The target is a bacteriophage protein from an unclassified Burkholderia.

Target sequence, possibly a single domain: MWIDGIFSHYKFIDRIDSIRHRYGELSITHILEKIMSRIIWGSVNANGSINSGSKDFRVERTDTGKYVITFNTQFSVTPAVVATQNNFGDSGQSNMDGVSAPFVNAGYCQINTGDNSNKFQDRSFGFIAIGS

Starting antibody Fv, with heavy (H:) and light (L:) chains each numbered sequentially: VH: EVQLVESGGGLVQPGGSLRLSCAASGFTISDYPIHWVRQAPGKGLEWVAVVYIVDNKKNYADSVKGRFTISADTSKNTAYLQMNSLRAEDTAVYYCSRQNFRYPFLFDYWGQGTLVTVSS VL: DIQMTQSPSSLSASVGDRVTITCRASQDIDSRLAWYQQKPGKAPKLLIYSADKLQSGVPSRFSGSRSGTDFTLTISSLQPEDFATYYCQQLDPATGIATFGQGTKVEIK

The predicted pose of the binder on its target:
């Protein structure tokens, strides 16, 4: 009896081979590039230094709780950006501590971090930018 | 080598039109926001317009809004400023400039400028 | 719109003098302030970015500082080649809208 994982693997291989026969190797590369999302991601410290990430972006803390992220190569469209504070490893952190992206462009965005009293604060955060 | 070269300036009557070009070399124009900045003879710098080519976003100074249109043709690696309903106060050297990608608060490259004279 | 009020409009100074030019923003612009030098017949050249960071190739006698919405360009020891007009500039990265100060003409006595 077939195991679903093994069966799915064979179907995936068959799909790739079919595409290769119809369009050639170079055409397959172009098709894959068109359907694959590009992801820039990072863990950023409160001072604006990068803890970890995709290594294709820069961060500048421009003021208290304001961080401009520049992408080493811009997206071909305006990306979607999400972020959240990952402050301190404190399990009691307020659910009201805020993160916003006041602007997003193909080449850069800004992340704002604040406290539960509507004040800008230097906070660590994680972010993901996704587009093409 | 990164360069911006403006062209299309000249003498035009009030109410007339001109189209300025900003030809880019050494970089792909769609990779950066492109701006126009003008300087009237003996006066200071005045920001005019910006285009974010990929984002399809444009902004204009209030003094030119509704009369000027910024655009780009990526196949020619060139930005444009279409100037309509020209007035004497539009007389200036027009620069194109590139907004820096890494520090997006400044202009890192400027062209040499092209003179527009609006006079009867 | 953000207004940039630059002063003085002109000054005369001798070689070796300390020169200070100020620029005030009409509202908070964080550190999003650049300083440019323009010589007659030439395009502006970047000196200082992010209020206090020196552009590559610019002499160390140039420096910038920020106090709230007040920004200062300082030339610690004026040289003959520093005869030029200086502009402050802000750019809102959300919109791309920029504003220049009115300029300061520095003349060598």
């Amino acid at each position: 009896m077939w195991i679903d994982g093994i069966f799915s693997h064979y179907k995936f291989i068959d799909r790739i081979d079919s595409i290769r026969h119809r369009y050639g190797e170079l055409s397959i590369t172009h098709i894959l590039e068109k359907i694959m999302s590009r992801i820039i991601w990072g863990s950023v410290n409160a001072n604006g230094s990068i803890n970890s990430g995709s290594k294709d972006f820069r961060v500048e803390r421009t003021d208290t709780g304001k961080y401009v992220i520049t992408f080493n190569t811009q997206f071909s469209v305006t990306p979607a950006v999400v972020a959240t504070q990952n402050n301190f490893g404190d399990s009691g952190q307020s659910n009201m501590d805020g993160v916003s992206a006041p602007f997003v462009n193909a080449g850069y965005c800004q992340i704002n971090t604040g406290d539960n009293s509507n004040k800008f604060q230097d906070r660590s955060f994680g972010f993901i930018a996704i587009g093409s | 080598e990164v360069q911006l070269v403006e062209s299309g300036g000249g003498l035009v009557q009030p109410g007339g039109s001109l189209r300025l070009s900003c030809a880019a070399s050494g970089f792909t124009i769609s990779d950066y926001p492109i701006h126009w900045v003008r300087q009237a003879p003996g006066k200071g710098l005045e920001w005019v317009a910006v285009v974010y080519i990929v984002d399809n976003k444009k902004n204009y100074a209030d003094s030119v809004k509704g009369r000027f249109t910024i655009s780009a043709d990526t196949s020619k690696n060139t930005a444009y400023l279409q100037m309509n309903s020209l007035r004497a106060e539009d007389t200036a050297v027009y620069y194109c400039s590139r907004q820096n990608f890494r520090y997006p608060f400044l202009f890192d490259y400027w062209g040499q400028g092209t003179l527009v004279t609006v006079s009867s | 719109d953000i207004q940039m009020t630059q002063s003085p409009s002109s000054l005369s100074a001798s070689v070796g003098d300390r020169v200070t030019i100020t620029c005030r923003a009409s509202q908070d612009i964080d550190s999003r302030l650049a300083w440019y030098q323009q010589k007659p017949g030439k395009a502006p050249k970047l000196l200082i970015y992010s209020a206090d960071k020196l552009q590559s190739g610019v002499p160390s006698r140039f420096s910038g500082s920020r106090s709230g919405t007040d920004f200062t360009l300082t030339i610690s020891s004026l040289q003959p080649e520093d005869f030029a007009t200086y502009y402050c500039q802000q750019l809102d990265p959300a919109t791309g809208i920029a504003t220049f100060g009115q300029g300061t003409k520095v003349e060598i006595k």

All structures here are computer models of the complex, and every binding outcome is a prediction drawn from them rather than a measurement.

## Variant 1

What does L:S31H do in CDR-L1?

Prediction: Binding is expected to weaken. L:Ser31 only grazes target Thr62, and with histidine the model finds no reliable pose. The ring may be hard to accommodate, though so faint a contact explains little.

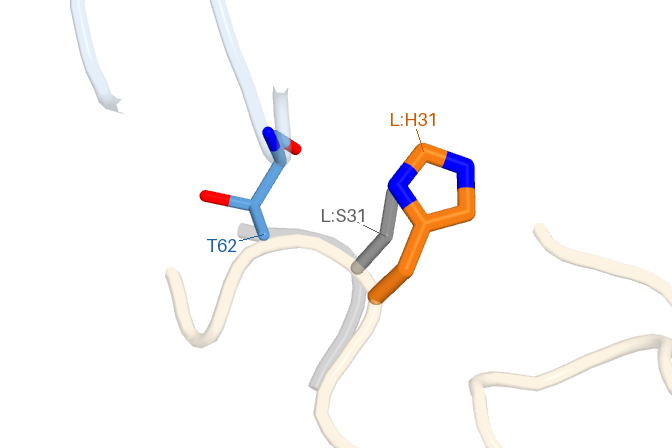
L:S31H near target Thr62, with the old side chain gray, the new one orange and the target's residues blue. Here and below, any dashes link polar atoms that lie close in one sampled model; the text counts only contacts that most of the models share.

## Variant 2

How do H:D55N/L:K53H, in CDR-H2 and CDR-L2, fare together?

Prediction: The pair is predicted to diminish binding sharply, and its placement is uncertain. H:Asp55 hydrogen-bonds to target Thr78 and the Ala106 backbone while packing against Asn105 and Ala106. Asparagine keeps the size but drops the charge, which may weaken those bonds. L:Lys53 has no consistent target contact, but its share of the loss cannot be separated.

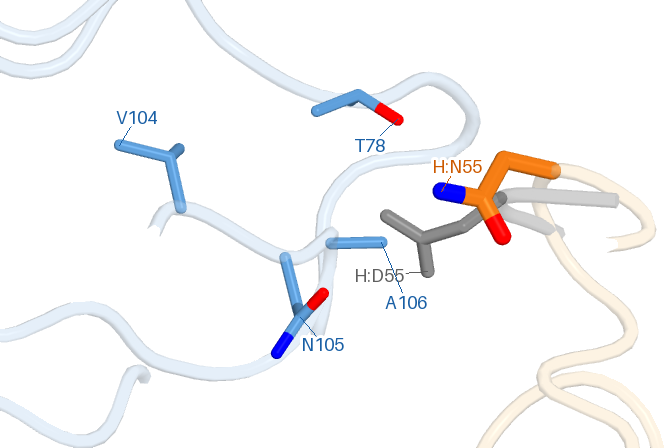
H:D55N overlaid on the earlier pose, beside target Thr78, Val104, Asn105 and Ala106.

## Variant 3

What follows from adding charges to CDR-L2 and CDR-L3 with L:S50R/L:P93E?

Prediction: Predicted binding is greatly reduced, with no dependable pose. L:Ser50 hydrogen-bonds to target Glu60, while L:Pro93 packs against target Phe103 and Tyr108 and bonds to the latter through its backbone. Arginine might be too long despite its complementary charge, or glutamate might suit the aromatic surface poorly.

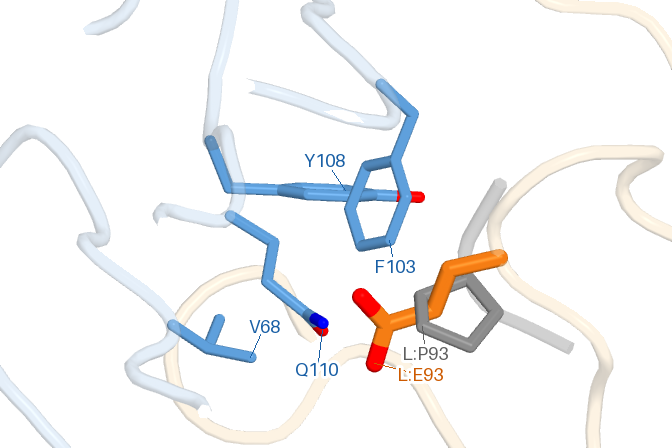
L:P93E overlaid on the earlier pose, with target Val68, Phe103, Tyr108 and Gln110.

## Variant 4

What happens when L:D30R reverses a charge in CDR-L1?

Prediction: The substitution is predicted to be deleterious. L:Asp30 lies against the like-charged target Asp63 but forms a salt bridge with target Lys66. Arginine would trade one repulsion for another and add bulk, which may be why no convincing pose emerges.

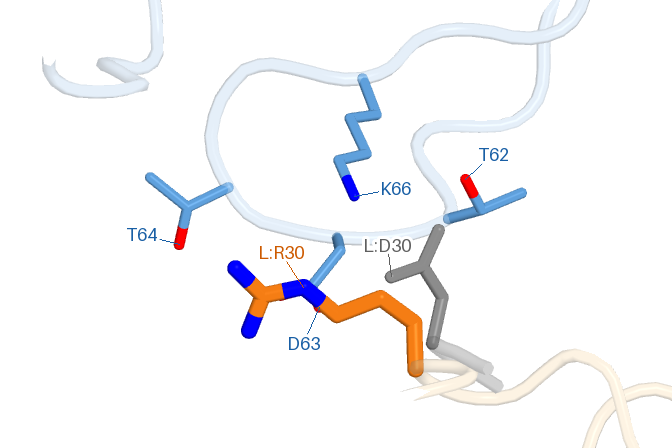
L:D30R overlaid on the earlier pose, near target Thr62, Asp63, Thr64 and Lys66.

## Variant 5

How does the interface take H:D55W/H:F101Y?

Prediction: These substitutions are predicted to weaken binding severely and leave the pose unresolved. Tryptophan removes the carboxylate that bonds to target Thr78 and Ala106. In CDR-H3, tyrosine adds a hydroxyl to a ring that packs along target Phe71, Asn72, Thr73 and Gln74. The first change is chemically more drastic, but either could contribute.

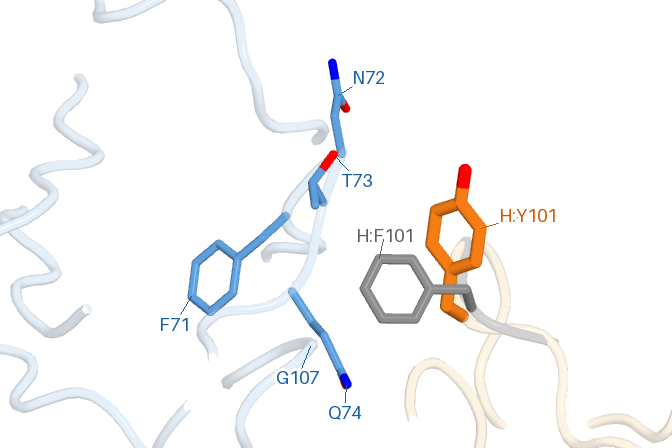
H:F101Y overlaid on the earlier pose, with target Phe71 through Gln74 and Gly107.

## Variant 6

What does L:S31P make of the position where histidine was tried?

Prediction: Predicted binding is essentially unchanged. Proline brushes target Thr62 as serine does, suggesting that compact residues fit here. Elsewhere, H:Phe101 loses its packing on target Phe71 and Asn72, and L:Ser50 its bond to target Glu60, at no evident net cost. The starting design remains the best so far.

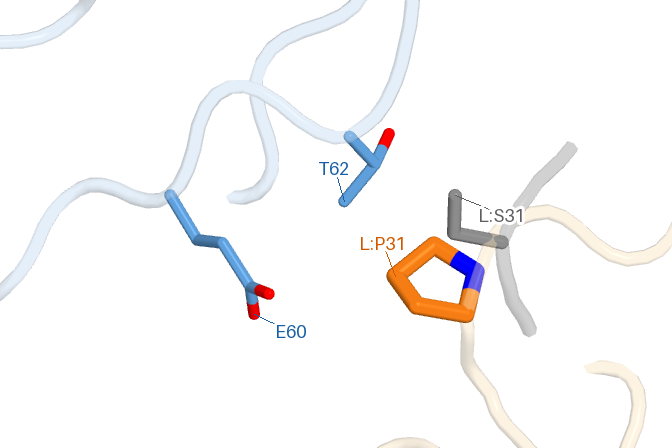
L:S31P beside target Glu60 and Thr62.

## Variant 7

What is the effect of L:D28R/L:A94E, in CDR-L1 and CDR-L3?

Prediction: The pair is predicted to boost binding, and both substitutions are carried forward. L:Asp28 sits near the like-charged target Asp63, whereas arginine forms a salt bridge with it, although it also approaches target Lys66. L:Glu94 packs on target Phe103 just as alanine does. Turning repulsion into attraction is a plausible explanation, but neither substitution is tested alone.

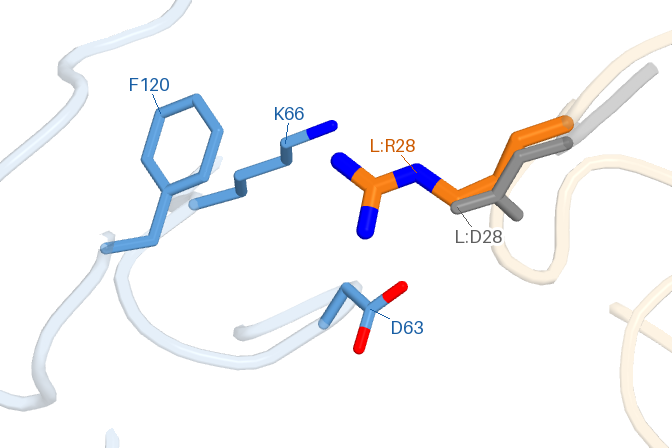
L:D28R with target Asp63, Lys66 and Phe120.

## Variant 8

What does H:D55Y do to the new best design so far?

Prediction: Predicted binding falls steeply, and the model cannot settle on a pose. This time the loss belongs to position 55 alone. A large ring probably cannot reproduce the way a short carboxylate reaches target Thr78 and the Ala106 backbone.

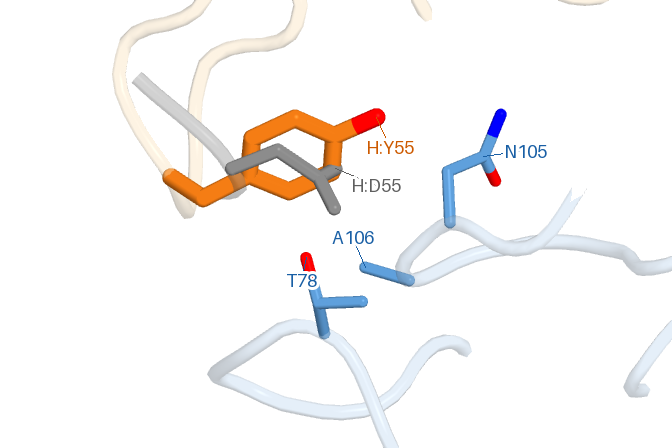
H:D55Y near target Thr78, Asn105 and Ala106.

## Variant 9

How does L:S50N affect the contact with target Glu60?

Prediction: The substitution is predicted to be neutral. Asparagine hydrogen-bonds to Glu60 as serine does, so either small polar side chain appears to serve. Serine stays.

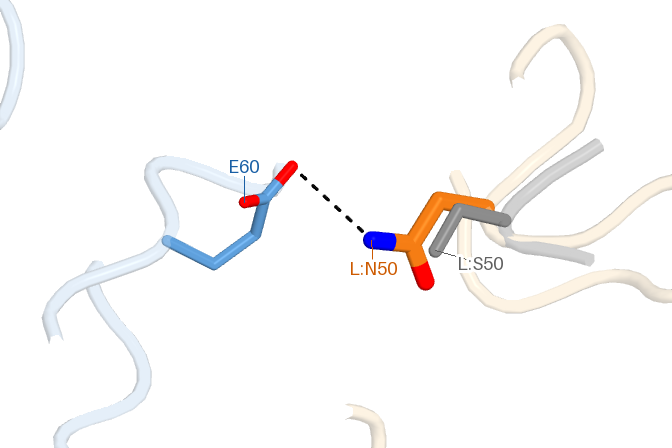
L:S50N beside target Glu60.

## Variant 10

What if L:D30G removes a side chain altogether?

Prediction: Predicted binding is improved, making this the best design so far. Glycine gives up the salt bridge to target Lys66 and only skims target Thr62 and Asp63, but it also stops pressing a negative charge against Asp63. Given the arginine result, a small, uncharged residue seems to suit this patch of mixed charge. Added backbone freedom may also help.

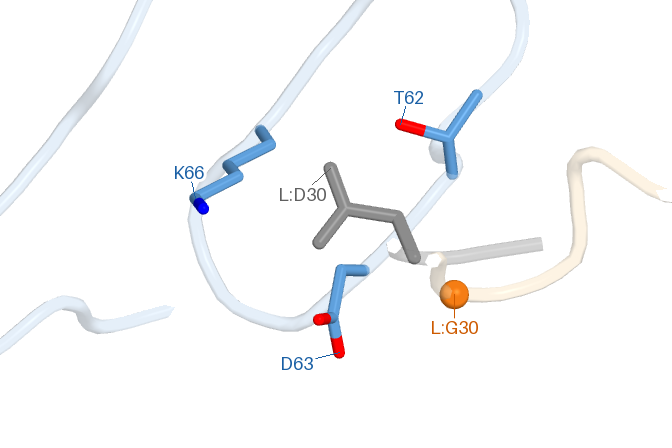
L:D30G with target Thr62, Asp63 and Lys66.

## Variant 11

What does H:P104L change in CDR-H3?

Prediction: Binding is expected to stay about level, so proline is retained. H:Pro104 packs against target Val68, Thr70 and Tyr108, while leucine makes only glancing contact with target Glu60.

Other shifts may compensate. H:Lys57 gains a hydrogen bond to the target Val104 backbone, H:Phe105 packs on target Tyr108, and the L:Ser31 backbone bonds to Glu60. Meanwhile, H:Gln99 loses its bond to Tyr108, and H:Phe105 and L:Arg32 leave target Thr62.

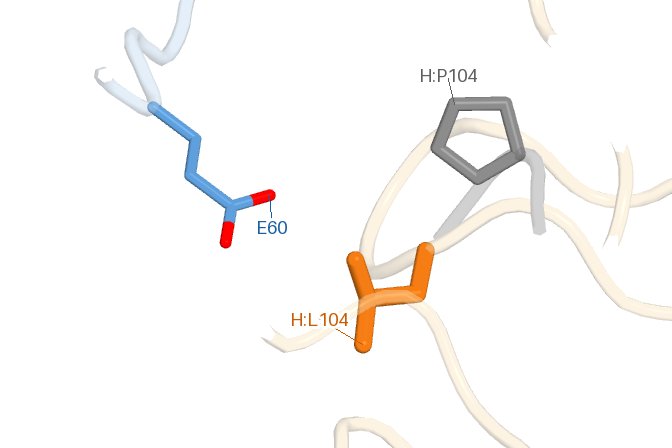
H:P104L near target Glu60, with the previous binder overlaid on the new pose.

## Variant 12

How does L:P93F fare against the target's aromatic residues?

Prediction: It is predicted to diminish binding. Phenylalanine still packs on target Phe103 and Tyr108 and also reaches Val68, but the backbone hydrogen bond to Tyr108 disappears. Proline may hold the loop in the shape that bond requires, a benefit that extra packing apparently does not replace.

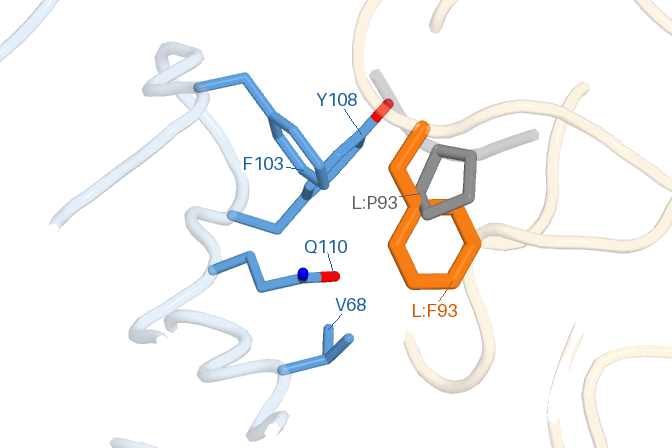
L:P93F among target Val68, Phe103, Tyr108 and Gln110.

## Variant 13

What does H:D55Y do now that L:Gly30 is in place?

Prediction: It is again predicted to be strongly deleterious, with no trustworthy pose. The light-chain change evidently does not offset replacing the aspartate that bonds to target Thr78 and Ala106.

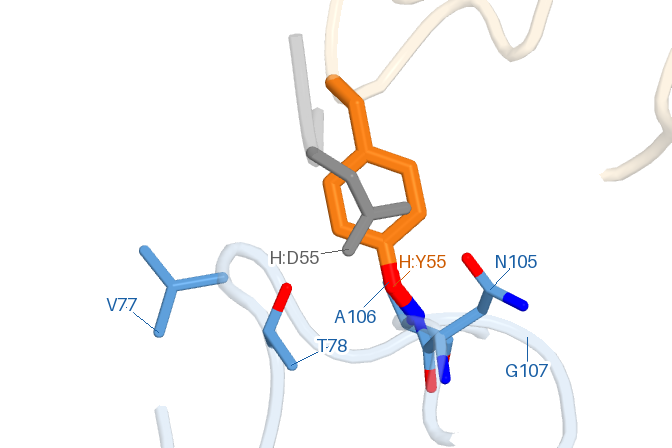
H:D55Y with target Val77, Thr78, Asn105, Ala106 and Gly107.

## Variant 14

What comes of H:Q99V, at the base of CDR-H3?

Prediction: Valine is predicted to strengthen binding and joins the best design so far. Glutamine hydrogen-bonds to target Tyr108, whereas valine has no lasting target contact, so the benefit is probably indirect.

H:Phe105 now packs on Tyr108, the H:Asp31 backbone bonds to target Gln74, and H:Lys57 bonds to the target Val104 backbone. H:Phe105 and L:Arg32 lose their packing on target Thr62. The smaller residue may let the loops settle better, although several of these shifts also accompany the neutral H:P104L and cannot fully explain the gain.

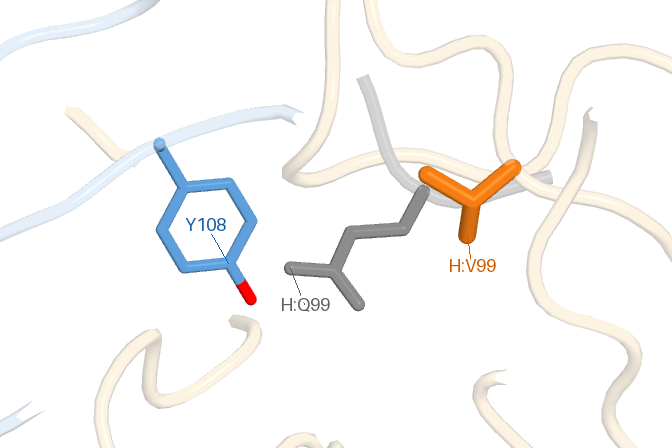
H:Q99V near target Tyr108.

## Variant 15

What results from H:D55E/L:G30R?

Prediction: Predicted binding is much reduced, and the pose is in doubt. Glutamate keeps the charge of H:Asp55 but may overshoot target Thr78 and the Ala106 backbone. Arginine adds bulk where glycine lightly meets target Glu60 and Thr62. Since arginine at this position is already unfavorable in variant 4, the cost of glutamate alone is unknown.

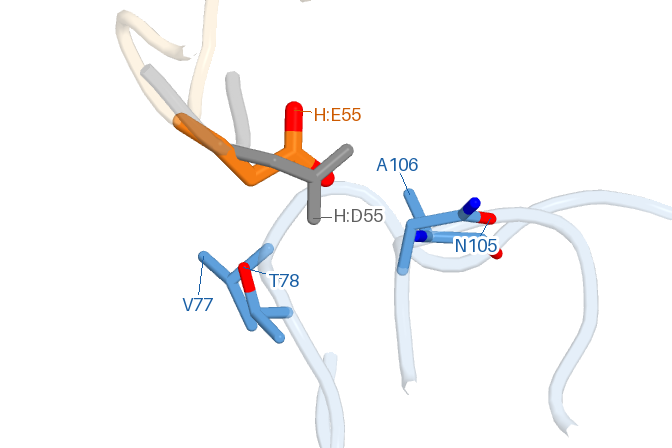
H:D55E overlaid on the earlier pose, with target Val77, Thr78, Asn105 and Ala106.

## Variant 16

What happens when H:Y52F removes a hydroxyl from CDR-H2?

Prediction: The substitution is predicted to weaken binding. The ring still packs on target Asn105 and Tyr108, but its hydrogen bond to Tyr108 is gone and the pose shifts.

H:Arg102 gains packing on target Arg58 and a backbone bond to Thr70, and H:Tyr103 packs on target Glu60. However, H:Asp31 and H:Lys57 lose their bonds to target Gln74 and Val104, and H:Pro104 leaves Thr70. The hydroxyl seems to help set the antibody's orientation.

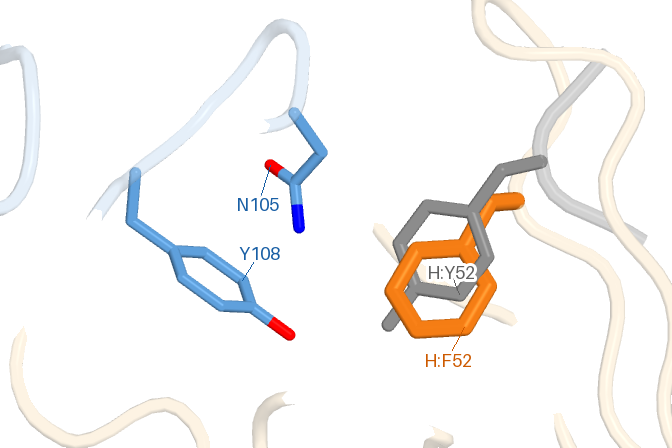
H:Y52F beside target Asn105 and Tyr108.

## The final design

The best design overall is variant 14, which carries L:D28R/L:D30G/L:A94E/H:Q99V. Its interface is confidently modeled, and its predicted binding is far better than at the start.

Final sequence: VH: EVQLVESGGGLVQPGGSLRLSCAASGFTISDYPIHWVRQAPGKGLEWVAVVYIVDNKKNYADSVKGRFTISADTSKNTAYLQMNSLRAEDTAVYYCSRVNFRYPFLFDYWGQGTLVTVSS VL: DIQMTQSPSSLSASVGDRVTITCRASQRIGSRLAWYQQKPGKAPKLLIYSADKLQSGVPSRFSGSRSGTDFTLTISSLQPEDFATYYCQQLDPETGIATFGQGTKVEIK

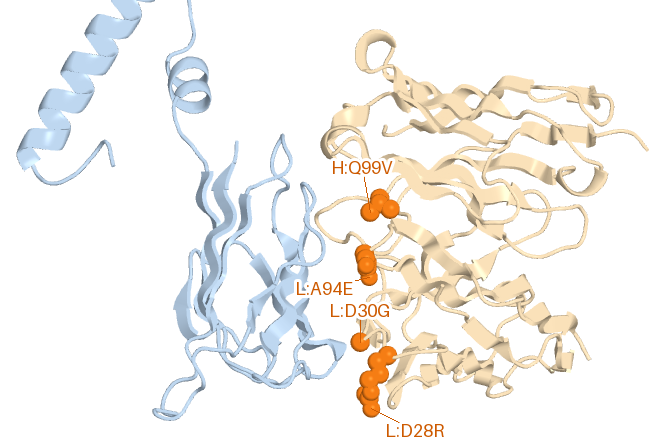
The final complex, with the target pale blue, the binder pale orange and side chains that differ from the start as orange spheres.

## What this target wants

The predictions favor an interface built around target Tyr108. H:Tyr52 offers it a ring and a hydroxyl, and L:Pro93 supplies packing and a backbone hydrogen bond while also covering target Phe103. H:Phe101, H:Pro104 and H:Phe105 add nonpolar packing, though leucine is tolerated at H:104. At H:99, valine is preferred to glutamine despite the lost hydrogen bond.

Next to target Thr78 and Ala106, the predictions favor keeping the short carboxylate of H:Asp55. Every variant replacing it fares much worse, although only tyrosine is tested alone.

Near target Asp63, they favor glycine at L:30 and the pairing of L:Arg28 with the more distant L:Glu94. In the final model, that arginine packs against Asp63 without a consistent salt bridge. Serine or proline suits L:31, and serine or asparagine suits L:50.

The substitutions to avoid, on these predictions, are arginine at L:30, histidine at L:31, tyrosine at H:55, and phenylalanine at H:52 or L:93, where it keeps the packing but loses a hydrogen bond to target Tyr108.